User: Which surface does this minibinder cover on Immunity protein 26 from Paracoccaceae?

Target sequence: MQPPQLADIFLIPLMDGDFAVGQVVNAKDTPEGTVLCILTLLKSAPDWPPSPIHYSEAIALVLTQTASLTDGTWQTVGFEAVPALERVFDLEKAVASNFENLTVHDPAILEAFVNACHGLYPWDGFPDSQFFTKLLIHPDRIPSTAKMKSQFPS

Starting binder: MSAETFRKILEEILKFIKSLIKRLKEKLEKGNGANRKRIENSIEQLEQAEEAVVDLIEDFYNQ

This is the structural model for those sequences.
């Protein structure tokens, strides 16, 4: 019902019935119909109470359309202080450039990404085998829970 | 891991991909065109990923 707001913590459904945790870290001056979010390796049950996310838990910083937040596919469960992200992201520069250096990703693609982070979808399962790696804040730090196609099913 | 468990995992991945494609196609039908190219690119990526999973399932049944 309400548009996504800065600091909202949300849950992305995983194939195993648990949820990946993310947070809206900027909702102002982003391209129309988008928000800037962090995605984490935190994994939650459906009734998880929100707590502050540390910047070191963020694995990706992404622009995404708001559709899944507004229609409830990504359930908002509360809000907490946004972590200090200036060491990994220059928000002032991004706003000044109207976010032209960030790709807008559809929420459906980001659902595939978080499932891949937890080993539920193959990390190299897209035509560009580096697609998910390129979404990482640190592309040299593929989550240890991730599984390549050759490891499925194991 | 049993062959039955292996098949179930691949089928669950396939169902997941199909559900994502369905949501994106519904967005194209209802949309005003503002994100059309991005959604079409995402559908193409997912359809190619779907084809790869289907091939894995077929290879499994033909062994």

Reply: It covers a helical stretch of the target, from A108 to N115, and the neighboring loops bearing the aromatic residues Y121, F126 and F152. The acidic D106 and E111 lie at one side. The binder lays two helices across this surface. All structures and binding effects here come from computer modelling, with nothing measured.

User: Each candidate is made from the incumbent, the best design so far. What does I9->V do in the binder's first helix?

Reply: Computed binding goes up, and this candidate becomes the incumbent. I9 only grazes the target's F152 and P153, whereas V9 rests against both. Valine keeps the branched, nonpolar character with one carbon fewer, which may let the helix settle closer to that loop.

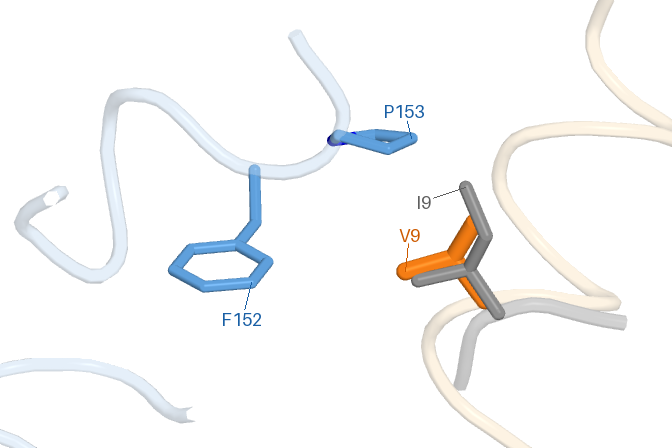
The binder's I9->V beside target F152 and P153, with the old side chain gray, the new one orange and target residues blue. These views use one predicted model apiece and draw its polar contacts as dashes; some don't hold up in repeat predictions, and the text doesn't count them.

User: What about I13->Y in the first helix with Q45->I in the second?

Reply: The pair ranks far worse, and the model cannot place the binder reliably. In the incumbent, I13 nestles among the target's Y121, P122 and F152, while Q45 lies against target F126, P127 and F131. Tyrosine may be too bulky for the first site, or branched isoleucine awkward at the second; the effects cannot be separated.

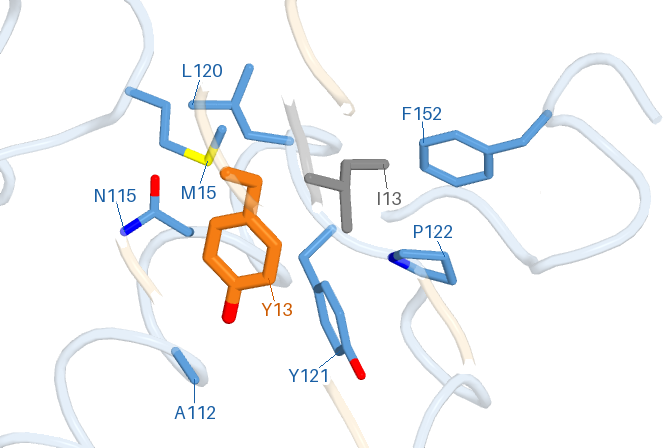
I13->Y amid target residues including M15, Y121, P122 and F152.

User: And L46->M, in the second helix?

Reply: Computed binding goes down sharply, leaving no dependable bound structure. The binder's L46 sits against target I109 and F126. Methionine is also hydrophobic, but longer, unbranched and more flexible, so this site seems to depend on leucine's shape.

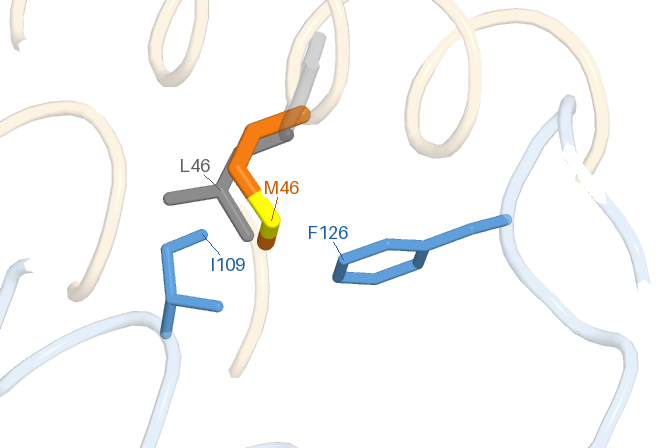
L46->M with target I109 and F126.

User: How does M1->S at the binder's tip fare alongside A49->M in the second helix?

Reply: The predicted effect is strongly negative, and the binder's position becomes uncertain. M1 merely brushes target P153 and S154, while the little A49 side chain meets target F126. Crowding by methionine at 49 is plausible, though neither edit is tested alone.

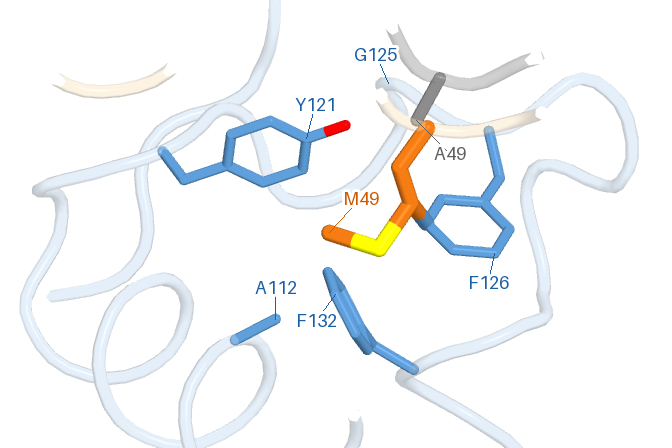
A49->M near target A112, Y121, G125, F126 and F132.

User: What happens with F6->Q in the first helix and A49->S in the second?

Reply: This candidate ranks far better, and both edits carry forward. The binder's F6 touches target F152 and P153; Q6 retains only P153. S49 keeps alanine's contact with target F126 and adds hydrogen bonds to Y121 and the backbone of G125. A small hydroxyl finding polar partners in a tight space is an attractive explanation, but Q6 may share the credit.

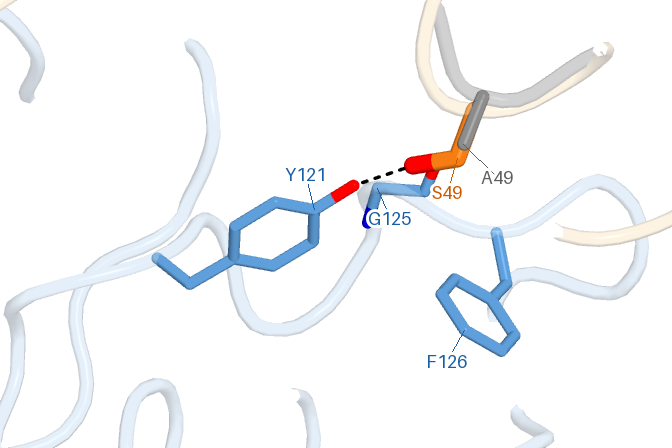
A49->S with target Y121, G125 and F126.

User: What does F60->A do, near the end of the second helix?

Reply: It is predicted to be harmful, so F60 stays. That ring lies against target P153, while alanine makes no lasting contact. The binder's V9 also loses P153, although Q6 gains a hydrogen bond to its backbone. Aromatic rings pair well with proline, and the new bond apparently cannot replace the lost packing.

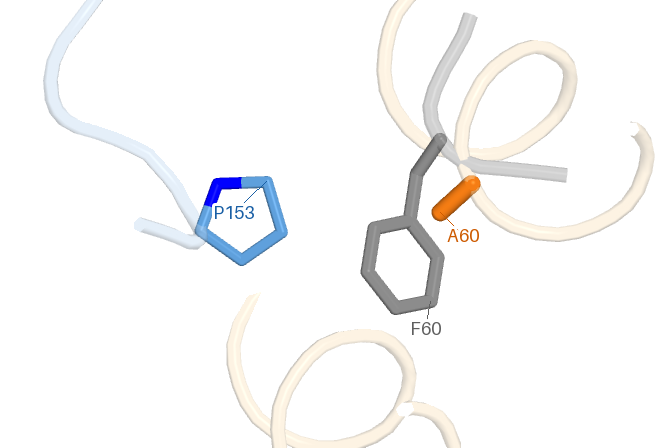
F60->A beside target P153.

User: How about F16->M, midway along the first helix?

Reply: Computed binding goes down a long way, and no convincing complex emerges. The binder's F16 is surrounded by target M15, E111, A112, N115 and Y121. A flexible methionine probably cannot fill that space as a flat, rigid ring does.

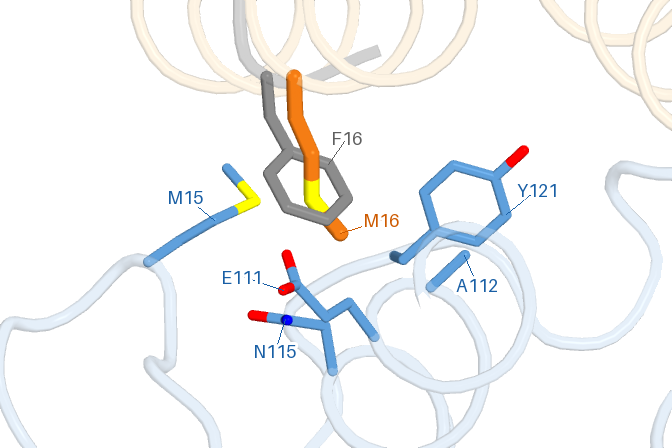
F16->M among target M15, E111, A112, N115 and Y121.

User: And R38->H, early in the second helix?

Reply: It ranks worse and is dropped. The binder's R38 leans on target V104, whereas H38 only skims V104 and Q65. The compact ring may fit this edge of the site less comfortably than arginine's flexible chain.

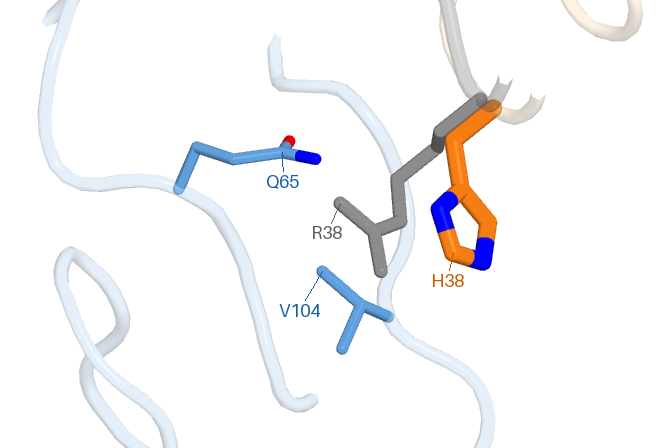
R38->H near target Q65 and V104.

User: What comes of L10->M and L20->E, both in the first helix?

Reply: Together they are predicted to be very harmful, with no trustworthy placement of the binder. L10 normally touches target P153, and L20 meets target A108 and E111. Glutamate at 20 would put a negative charge beside E111 and remove a nonpolar contact. That is a likely cause, but M10 cannot be cleared.

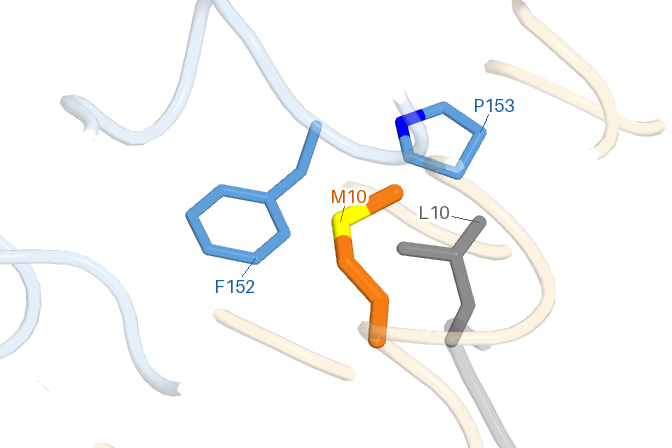
L10->M, overlaid on the incumbent's pose, with target F152 and P153.

User: What about S49->T and L56->E in the second helix?

Reply: The candidate ranks far worse, and the model finds no clear way to seat it. The binder's S49 hydrogen bonds to target Y121 and the G125 backbone, right against F126; L56 just reaches target K149. Threonine keeps the hydroxyl, but its extra methyl may crowd the site. Glutamate could instead be responsible, despite the nearby positive charge.

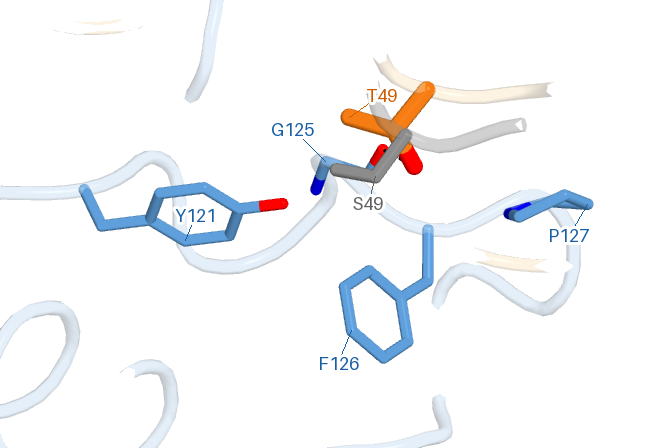
S49->T with target Y121, G125, F126 and P127.

User: Suppose R23->K in the first helix is combined with R38->H?

Reply: The predicted effect is large and negative, so both arginines remain. The binder's K23 preserves R23's salt bridge to target E111, and H38 trades arginine's packing against target V104 for hydrogen bonds to the V104 and D106 backbone. These contacts do not explain the drop. Since R38->H alone costs less, lysine seems to add a penalty, at least in this combination.

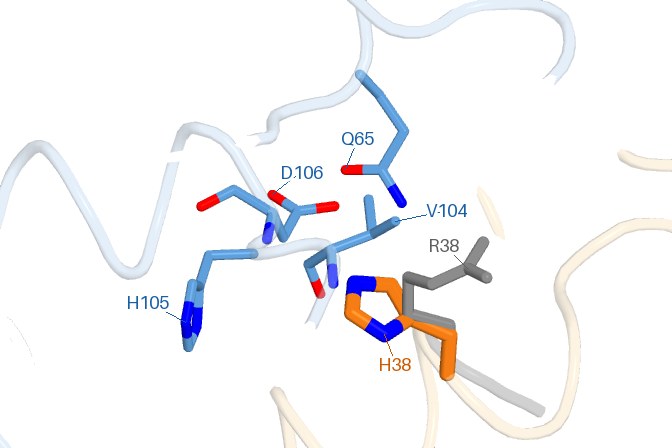
R38->H with target Q65, V104, H105 and D106.

User: What does Q45->K do by itself?

Reply: It is predicted to be harmless but no improvement, so the incumbent keeps Q45. Both side chains lie along target F126 and F131, perhaps because each offers an unbranched carbon stem to the rings. Elsewhere, the binder's K27 loses its salt bridge to target D106, with no evident net cost.

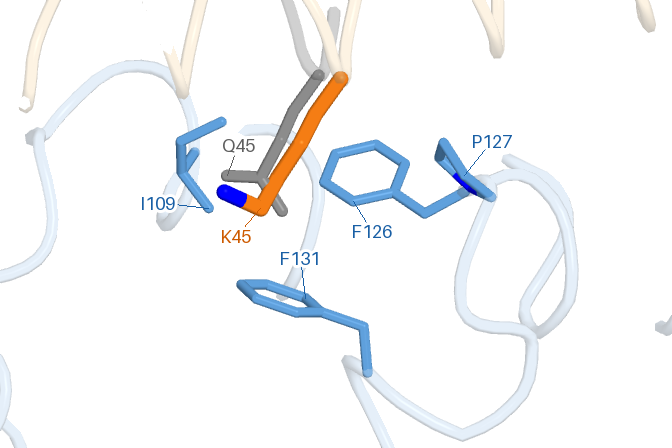
Q45->K near target I109, F126, P127 and F131.

User: How do F16->Y and F60->Y turn out together?

Reply: Computed binding goes down, and neither is kept. Y60 touches target P153 just as F60 does. Y16 retains target M15, N115 and Y121 and gains a hydrogen bond to N115, but gives up F16's contacts with E111 and A112. The binder's L20 loses E111 too. The hydroxyl at 16 may shift the ring away from the target helix, though Y60 could also contribute.

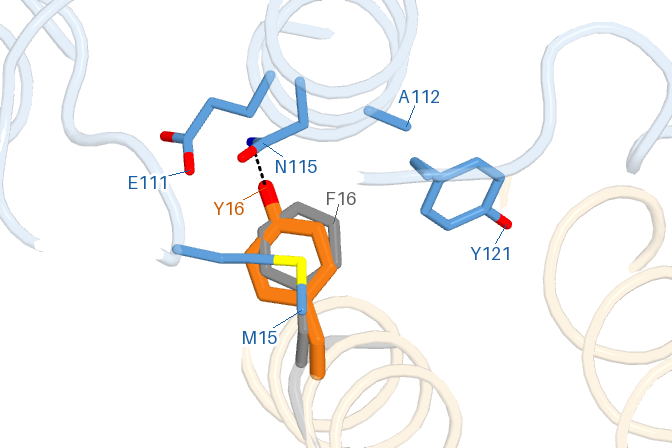
F16->Y among target M15, E111, A112, N115 and Y121.

User: And A52->I, in the second helix?

Reply: The edit is predicted to be helpful, giving a new incumbent. A52 hardly reaches target K149, while I52 settles against G125, F126 and K149. The binder's Q45 also picks up target P127. The larger hydrophobic side chain appears to fill space that alanine leaves empty.

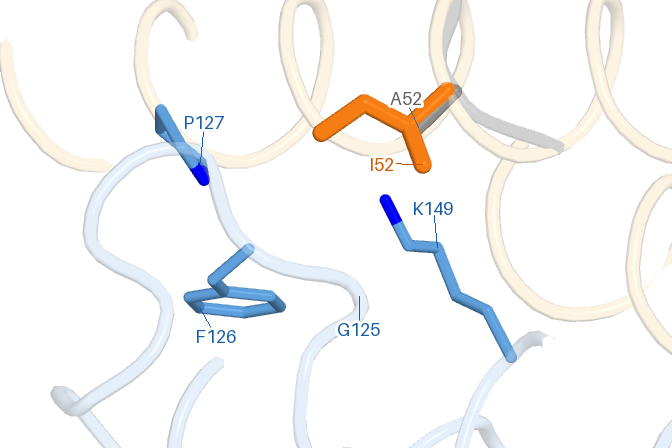
A52->I with target G125, F126, P127 and K149.

User: What is the effect of R38->T?

Reply: Computed binding is about unchanged, and R38 stays. T38 touches target D106 in place of V104, and the binder's K27 loses a hydrogen bond to target Q65. Neither arginine's length nor its charge seems essential, so histidine's poorer ranking may reflect its particular shape.

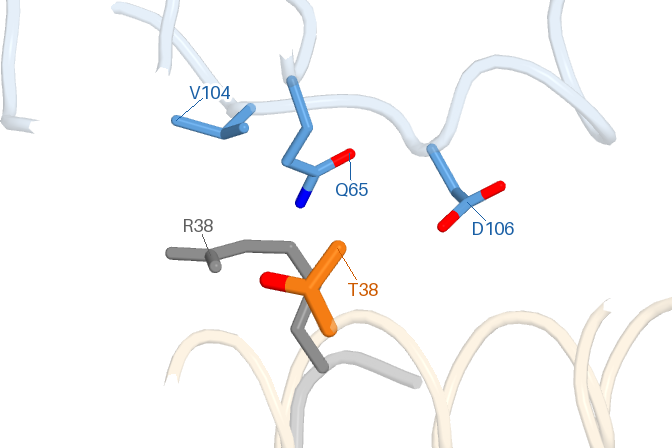
R38->T near target Q65, V104 and D106.

User: What about L46->Q?

Reply: It ranks far worse, with no reliable binding arrangement, and is discarded. Glutamine would bring a polar amide to where the binder's leucine meets the nonpolar target residues I109 and F126. Like methionine, it also lacks leucine's compact, forked hydrocarbon tip, which could explain both results.

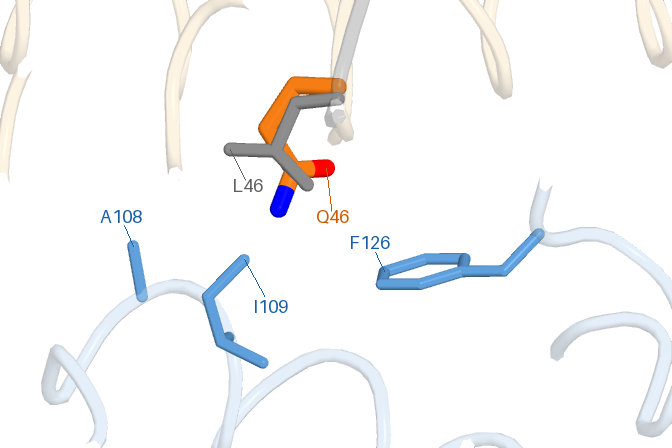
L46->Q, overlaid on the incumbent's pose, with target A108, I109 and F126.

User: Which design comes out best overall?

Reply: The one carrying F6->Q, I9->V, A49->S and A52->I. It ranks far better than the start, and its interface is predicted with confidence.

Final binder: MSAETQRKVLEEILKFIKSLIKRLKEKLEKGNGANRKRIENSIEQLEQSEEIVVDLIEDFYNQ

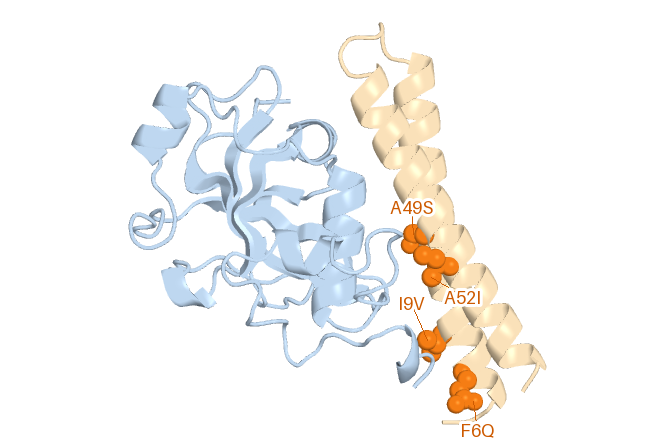
The final complex, with the target pale blue, the binder pale orange and side chains that differ from the start as orange spheres.

User: So what does this target want from a binder?

Reply: The predictions favor closely fitted hydrophobic side chains at the center: phenylalanine at binder position 16, between target M15, A112 and Y121, and leucine at 46, against target I109 and F126. Isoleucine at 52 extends that packing. Around target P153, they favor valine at 9 and phenylalanine at 60. A small hydrogen-bonding serine at 49 is favored together with glutamine at 6.

The binder's I13 and L20 supply further nonpolar contacts, and R23 pairs with target E111; these look worth keeping, though they are only changed alongside other edits. There is some freedom at 45, which tolerates lysine, and at 38, which tolerates threonine.

The predictions argue against methionine at 16 or 46, glutamine at 46, histidine at 38 and alanine at 60. More tentatively, they discourage extra bulk at 13 or 49, tyrosine at 16, lysine at 23, and a negative charge at 20 beside the target's E111.